# Reading a nanobody interface on a RelE/StbE-family toxin, one mutant at a time

The target is an addiction module toxin of the RelE/StbE family, from bacteria.

Target sequence: MLKPIHLRLFEKEVVKAKKRGKDIEKLKEVMKLLTLDGPLPPKNRNHKLKGDYVGYWECHIEPDWLLVYKKTETEIIFARTGSHSDLF

Starting nanobody: DVQLVESGGGLVQAGGSLRLSCAASGFTIINYIMYWGRQAPGKGREWVSGIIPKTGTTAYASSVKGRFTISRDNAKNTLYLQMNNLKPEDTALYYCVKAPWDDDEFLFSSESDDYWGQGTQVTVSS

Predicted starting complex, target first:
């Protein structure tokens, strides 16, 4: 199982999502699957990012609610979460 | 006190089946990431299968997918691993493991170590 690392910006963005009325339980479920180092379901549309986020992955909590993360051999780094327009 | 007691190990021939049990006390398993790990002779610990809090979504290592099934009985506070079509390579000491984060604290917790049971031996002969 990977060690979860929560970036400070990610933590602030979780608070923002909660204030906007987002269902944080959906986010937690995806994060727990990633921490187990298990495959994400197809509905999360997991894929690699390019450009400034080379080495990072993106998945969908909802169609316009994203989670940006990076895996190493031992860690899962949660970097960003929010709408596409807020993150990019 | 957190306690994990594994049972159900034993000696079985290749192609056989075993069901491992892990009786948990001191916490409620539905609220935690629970998983099975194993350690073969002369090797490091390997993650086998896990189950996430509440929803019970499961994940499997590729080496066991399709042969092993993780499940839980929340009323008995017990975790299971059904192991079918066992191979000599499955020979290991199998551990029940509790992740440190409860479901409510997961997003902001930065600490800690997993809690490992004492393990139950599985030996698969050819």
């Amino acid at each position: 199982m990977l060690k979860p690392i929560h970036l400070r910006l990610f933590e602030k963005e979780v608070v923002k999502a909660k204030k906007r009325g987002k269902d944080i339980e959906k986010l937690k479920e995806v994060m727990k699957l990633l921490t187990l180092d298990g495959p994400l379901p197809p509905k999360n549309r997991n894929h690699k990012l390019k450009g400034d986020y080379v080495g990072y992955w993106e998945c969908h909590i909802e169609p316009d609610w994203l989670l940006v993360y990076k895996k190493t051999e031992t860690e899962i780094i949660f970097a960003r979460t929010g709408s596409h327009s807020d993150l990019f | 006190d957190v306690q994990l007691v594994e049972s159900g190990g034993g000696l079985v021939q290749a192609g056989g089946s075993l069901r491992l049990s892990c009786a948990a006390s001191g916490f409620t398993i539905i609220n935690y990431i629970m998983y099975w790990g194993r350690q073969a002779p002369g090797k490091g610990r390997e993650w086998v299968s896990g189950i996430i809090p509440k929803t019970g979504t499961t994940a499997y290592a590729s080496s066991v997918k399709g042969r092993f099934t993780i499940s839980r009985d929340n009323a008995k506070n017990t975790l299971y691993l059904q192991m079918n079509n066992l191979k000599p390579e499955d020979t290991a000491l199998y551990y029940c493991v509790k992740a440190p984060w409860d479901d409510d604290e997961f997003l902001f917790s930065s600490e800690s170590d997993d809690y490992w049971g004492q393990g139950t031996q599985v030996t698969v002969s050819s």

Nothing here was measured: the structures are models, and each effect on binding is a computational judgment drawn from how a structure prediction model rated the interface.

## CDR2 and CDR3 against the K28–K32 helix

I52K + D104Y + L107I, the first mutant, left the binder's predicted hold on the target much looser than in the parent sequence, meaning the best design so far. The parent was therefore kept. (Binder residues are numbered straight along the chain, not by an antibody scheme.) In the parent, I52 in CDR2 lay against the target's E29, K32 and L33, while L107 in CDR3 met K28 and M31; D104 had no steady partner. The model reached no trustworthy placement for the mutant, so its new contacts cannot be read. One plausible problem is that K52 would bring a positive charge close to the target's K32.

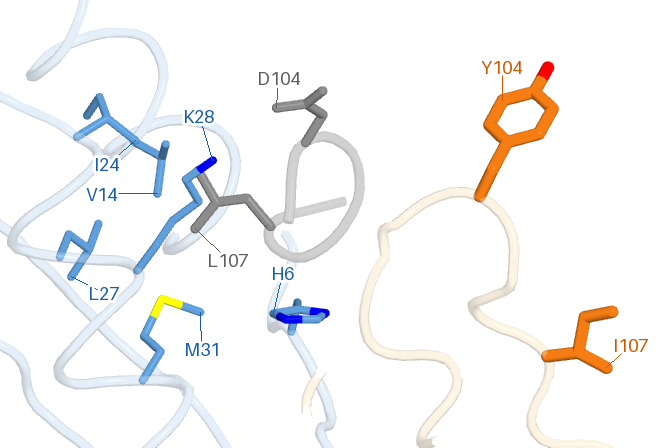
L107I and D104Y laid onto the earlier design's pose, with the old side chains gray, the new ones orange and target residues including H6, K28 and M31 blue. Here and below, any dashes link polar atoms that lie close in one sampled model; a bond that most other predictions lack is treated as absent in the text.

The modeled complex suggested that I33P + G50D + F106Y + L107R greatly loosened binding relative to the same parent sequence, which again stood. I33 in CDR1 had touched M1, K32 and L36 of the target, and G50 in CDR2 sat at the edge of L36. In CDR3, F106 covered M31, K32 and T35, beside L107. The mutant had no reliable pose. R107 would probably have been unwelcome near K28, since both are positively charged, but the four substitutions were never separated.

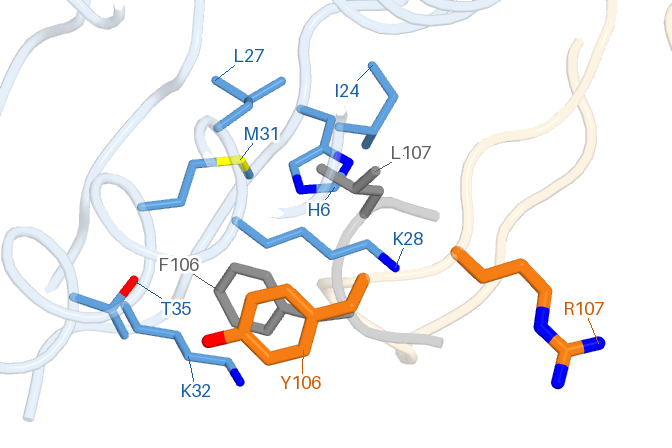
F106Y and L107R beside target residues K28, M31, K32 and T35.

Making T55S + T57V + A99F + P100A in the parent sequence brought predicted binding to the target up, and this mutant became the new parent. In CDR2, T55 had only rested against E29, whereas S55 hydrogen-bonded to it. V57 gave up T57's hydrogen bond to E29 but kept its contact with L33. In CDR3, A99 had reached only M1; F99 touched M1, P4 and T35. Position 100 had no steady target contact before or after. The larger hydrophobic surface of F99 is a likely contributor, though the set does not show how much each substitution gave.

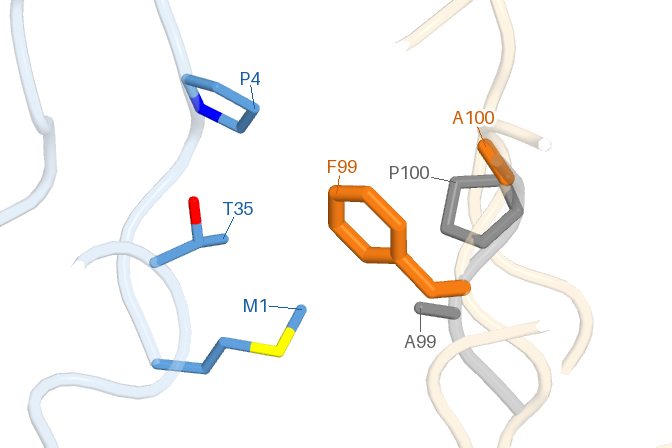
A99F and P100A beside target residues M1, P4 and T35.

## CDR1, CDR3 and the surface around M1

The I33V + Y35N + F108M variant showed much poorer predicted binding than the parent sequence and was not carried forward. I33 had been in contact with the target's K32 and L36, Y35 with M1, and F108 in CDR3 with E11 and V15. No dependable pose emerged for the mutant. N35 would have replaced an aromatic ring at M1 with a small polar group, which may have weakened a largely hydrophobic contact. The other two substitutions could equally have mattered.

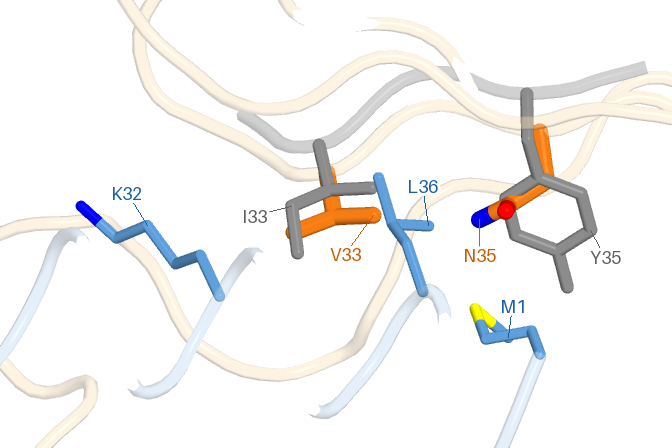
I33V and Y35N beside target residues M1, K32 and L36.

S55T + F99E + E105D left the predicted hold of the binder far looser than the parent's, so the parent sequence remained in place. S55 had hydrogen-bonded to E29, F99 had covered M1, P4 and T35, and E105 had only grazed H6. The model could not place the mutant with confidence. The simplest inference concerns E99: a negative charge is a poor replacement for an aromatic ring against hydrophobic residues such as M1 and P4.

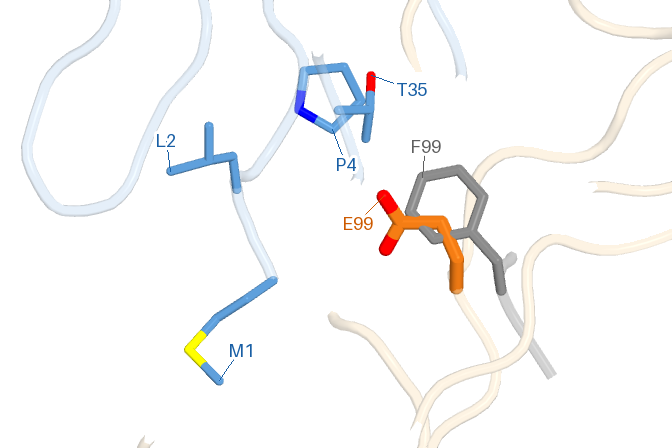
F99E beside target residues M1, L2, P4 and T35.

According to the modeled complex, Y35H + G50Y + F106S loosened binding severely compared with the parent sequence, and all three substitutions were dropped. Y35 had contacted M1, and G50 had lain at the margin of L36. F106 had touched M31, K32 and T35 while its backbone hydrogen-bonded to H6. The mutant's own contacts were too uncertain to interpret. S106 would have been too small and polar to replace the phenylalanine's hydrophobic surface, which may explain part of the loss.

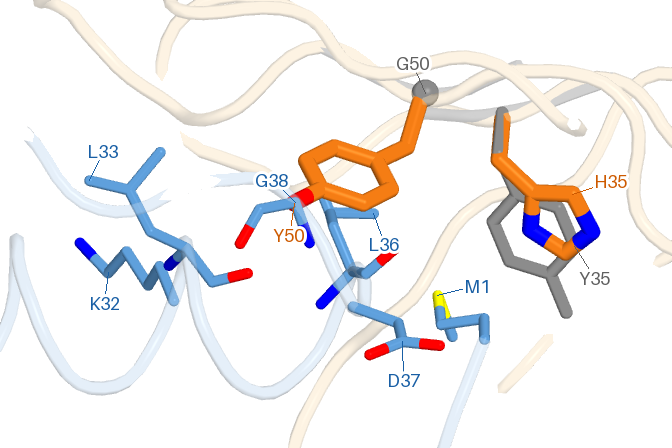
G50Y and Y35H laid onto the earlier design's pose, near target residues M1, K32, L33 and L36.

With P53L + F99Y + D114Y made in the parent sequence, predicted binding to the target went down sharply, and the parent was retained. P53 in CDR2 had rested on K32, F99 on M1, P4 and T35, and D114 in CDR3 had come only marginally near M1. No firm pose was found. Y99 would have kept the ring but added a polar hydroxyl in a mostly hydrophobic setting, a possible cost. The result cannot be assigned to that substitution alone.

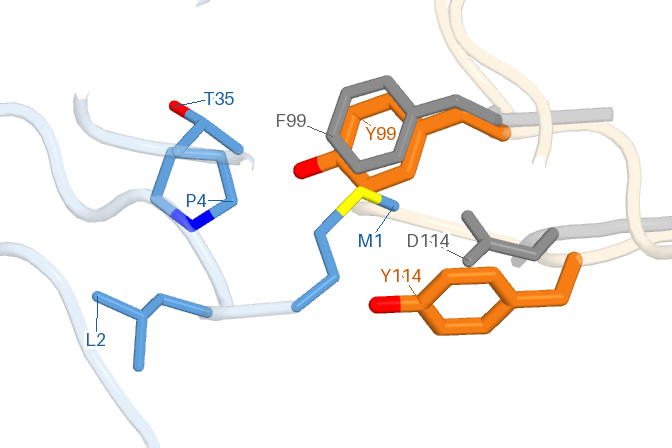
F99Y and D114Y beside target residues M1, L2, P4 and T35.

## The charged patch: E25, K28 and K32

The G50R + S55R + D103S variant showed far poorer predicted binding, leaving the parent sequence unchanged. G50 had bordered L36, and S55 had hydrogen-bonded to E29. D103 in CDR3 had formed salt bridges with the target's K28 and K32, despite having the like-charged E25 nearby. The mutant settled into no credible pose. S103 is uncharged and could not have formed those salt bridges, a probable reason for at least some of the loss.

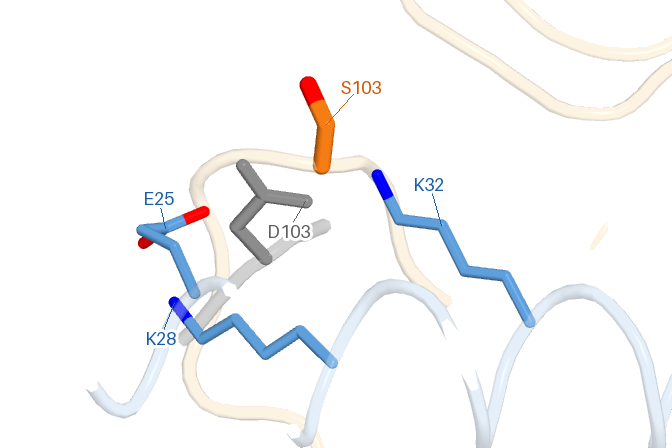
D103S beside target residues E25, K28 and K32.

G50I + D103E + F106G + F108L left the binder's predicted grip much looser than the parent's, and none of the four was kept. E103 preserved the negative charge facing K28 and K32, so loss of charge cannot be the explanation here. F106 had supplied contacts to M31, K32 and T35, and F108 to E11 and V15. Again the pose was unreliable. G106 has no side chain to cover those residues, which probably hurt, although the other changes blur the picture.

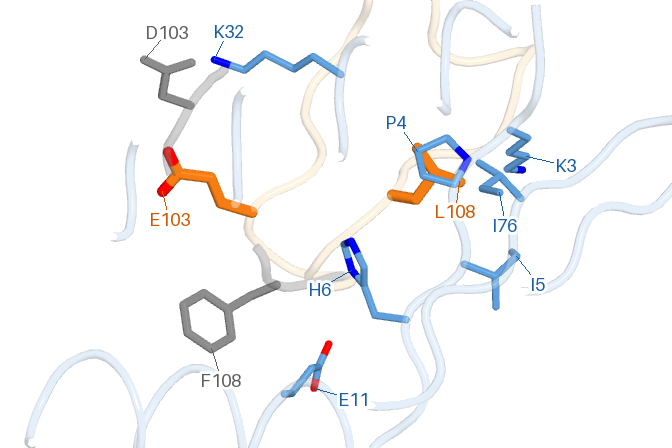
F108L and D103E laid onto the earlier design's pose, near target residues H6, E11 and K32.

## CDR2 facing E29, L33 and L36

The modeled complex suggested that I52V + P53S + F108K tightened binding to the target, and the mutant replaced the parent sequence. V52 kept I52's contacts with K32, L33 and L36 but lost the one with E29. S53 no longer touched K32, and K108 no longer met E11 or V15. The pose shifted: N31's backbone hydrogen-bonded to K32, K54 reached E29 and V57 reached P39, while S55 lost its hydrogen bond to E29. With contacts both won and lost, the contact list does not clearly explain the gain.

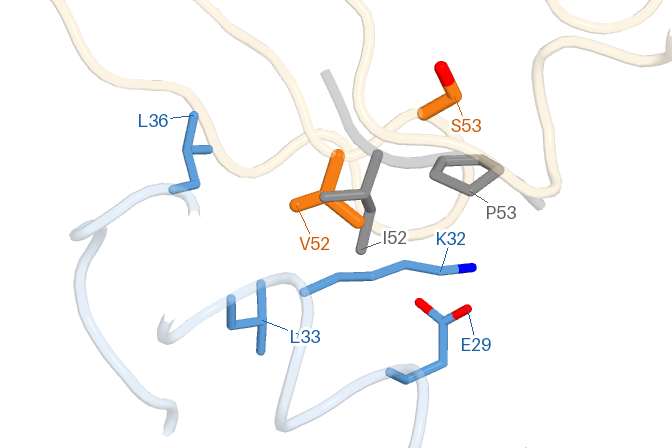
I52V and P53S beside target residues E29, K32, L33 and L36.

G50V + K54H + S110Y, made in this new parent sequence, took predicted binding down by a wide margin, and the parent stayed. G50 had lain beside L36, K54 had touched E29, and S110 in CDR3 had skirted P4. The mutant had no pose worth reading. V50 would have added bulk where glycine passes close to L36, so crowding is one possibility.

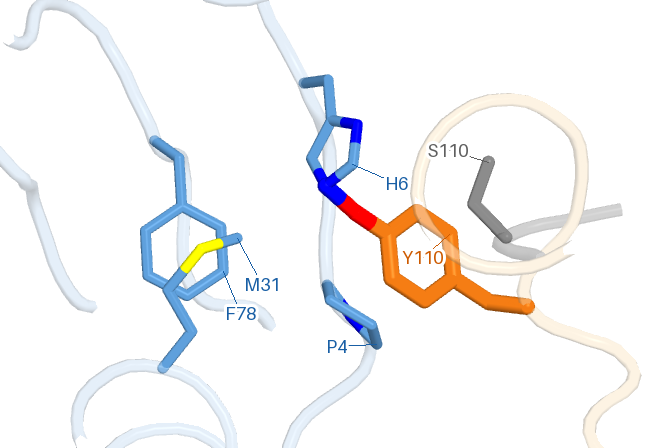
S110Y beside target residues P4, H6, M31 and F78.

The K54R + E105D + S112A variant showed better predicted binding and became the parent sequence. K54 had only touched E29; R54 also formed a salt bridge with it, despite the like-charged K32 nearby. Positions 105 and 112 had no steady target contact before or after. Elsewhere, W101 exchanged M31 for K28, and D103 lost its salt bridge with K32. The new pairing of opposite charges at E29 fits the gain, but K54R was not tested alone.

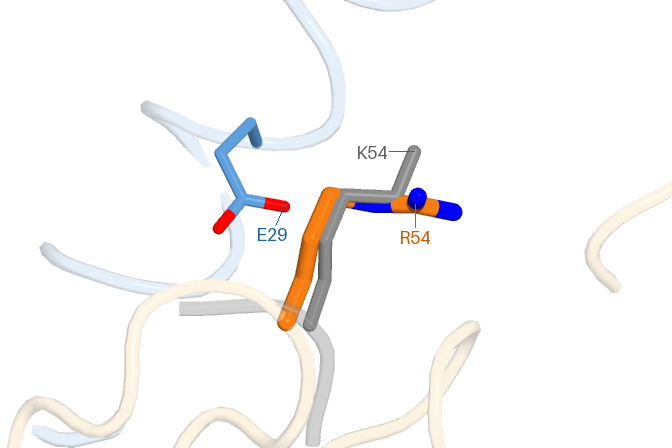
K54R beside target residue E29.

R54K + V57T + F99M + A112E left the modeled hold of the binder far looser than before, so the parent sequence was kept. This time the mutant's contacts could be read, and many survived: M99 still touched M1, P4 and T35, and K54 still touched E29. However, K54 lacked the salt bridge, T57 lost P39, and I33 lost M1. E112 had no steady partner. The lost salt bridge may have contributed, but the surviving contacts make so large a drop hard to explain fully.

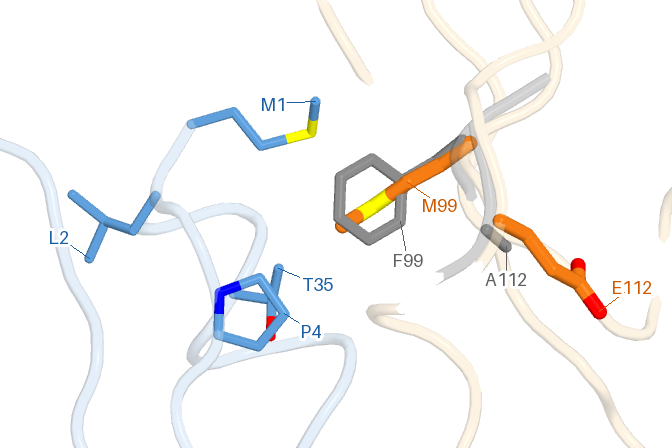
F99M and A112E beside target residues M1, L2, P4 and T35.

In the modeled complex, R54Y + S55L + T58W loosened binding greatly compared with the parent sequence, which was not replaced. R54 had formed its salt bridge with E29, S55 had sat lightly by E29 and L33, and T58 had come near L36, G38 and P39. The mutant's placement was not trustworthy. Y54 carries no positive charge to pair with E29, a likely weakness.

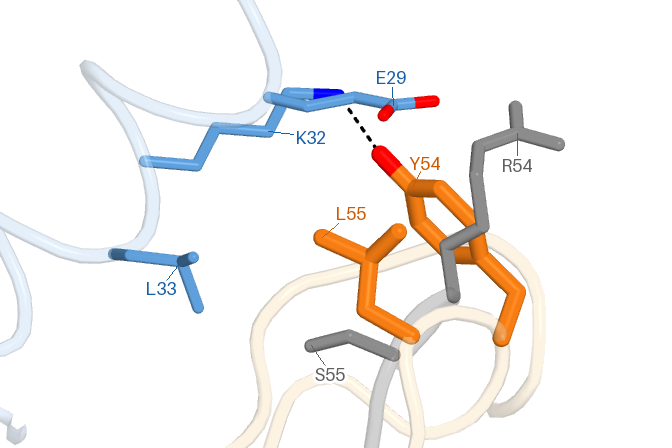
R54Y and S55L beside target residues E29, K32 and L33.

## CDR3 at H6 and V14, and CDR1 at M1

Once Y35G + V52F + L107W were made in the parent sequence, predicted binding to the target fell heavily, and the set was discarded. Y35 had contacted M1, and V52 had met K32, L33 and L36. L107 had touched H6, F10, E11 and V14, with its backbone hydrogen-bonded to H6. No secure pose was found. W107 is much larger than leucine and may not have fitted among those four residues.

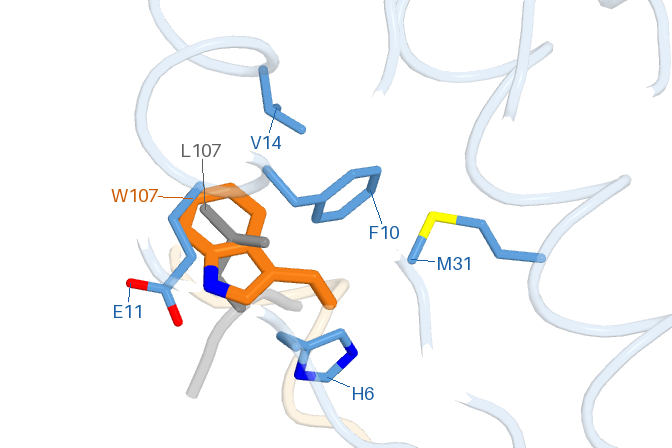
L107W beside target residues H6, F10, E11, V14 and M31.

The Y32L + Y35I + I51T + S55N variant showed much poorer predicted binding, so the parent sequence carried through. Its pose was readable: L32 stayed near K32, I35 kept M1, T51 remained close to L36, and N55 gained a hydrogen bond to E29. W101 gained P4 and M31, and D102 formed a salt bridge with K32. Against this, I33 lost M1, V52 lost L33 and V57 lost P39. Those lost hydrophobic contacts may have outweighed the polar gains, but the contacts alone do not settle it.

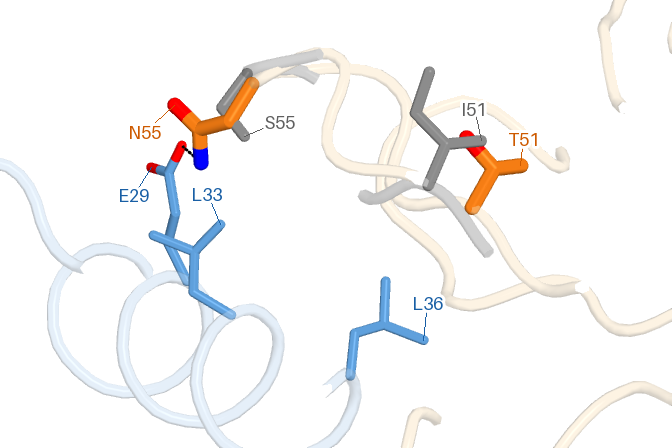
S55N and I51T beside target residues E29, L33 and L36.

The overall best design was therefore the parent sequence left standing here, predicted to bind far better than the starting nanobody.

Final design: DVQLVESGGGLVQAGGSLRLSCAASGFTIINYIMYWGRQAPGKGREWVSGIVSRSGVTAYASSVKGRFTISRDNAKNTLYLQMNNLKPEDTALYYCVKFAWDDDDFLKSSEADDYWGQGTQVTVSS

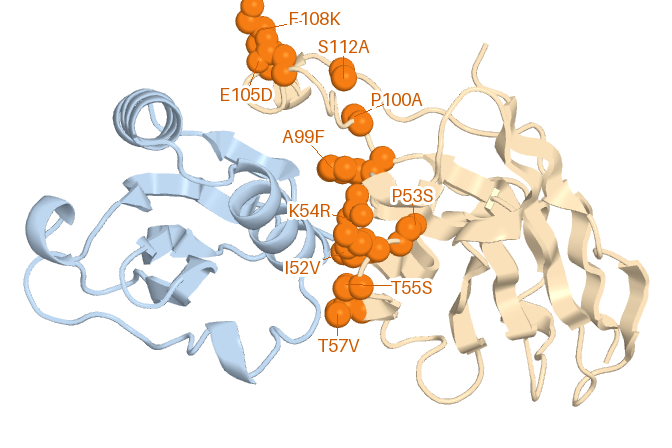
The whole final complex, with the target pale blue, the binder pale orange and the side chains that differ from the start shown as orange spheres.

## What this target wants from a binder

The predictions favor hydrophobic cover around the target's M1, P4 and T35. F99 supplies much of it; E99, Y99 and M99 all appeared in losing sets, the last despite keeping its contacts. I33 and Y35 support this area, and no replacement tried at either position appeared in a better design.

In CDR2, the predictions favor a compact aliphatic residue at 52, V57 near L33 and P39, and a positive charge at 54 facing E29, with arginine preferred over lysine in the sets tried. Glycine looks safest at 50, where five different replacements all came with large losses.

In CDR3, an acidic residue suits 103, facing K28. Aspartate is the safer choice, since E103 failed in company with other changes. F106 and L107 are best left as they are. F108, by contrast, could become lysine within an improved set.

What to avoid is charge against the M1 surface, positive charge beside K28 and K32 without an acidic partner, and extra bulk at tight positions such as 50. Because substitutions were always made in groups, these remain leanings, not settled rules for single residues.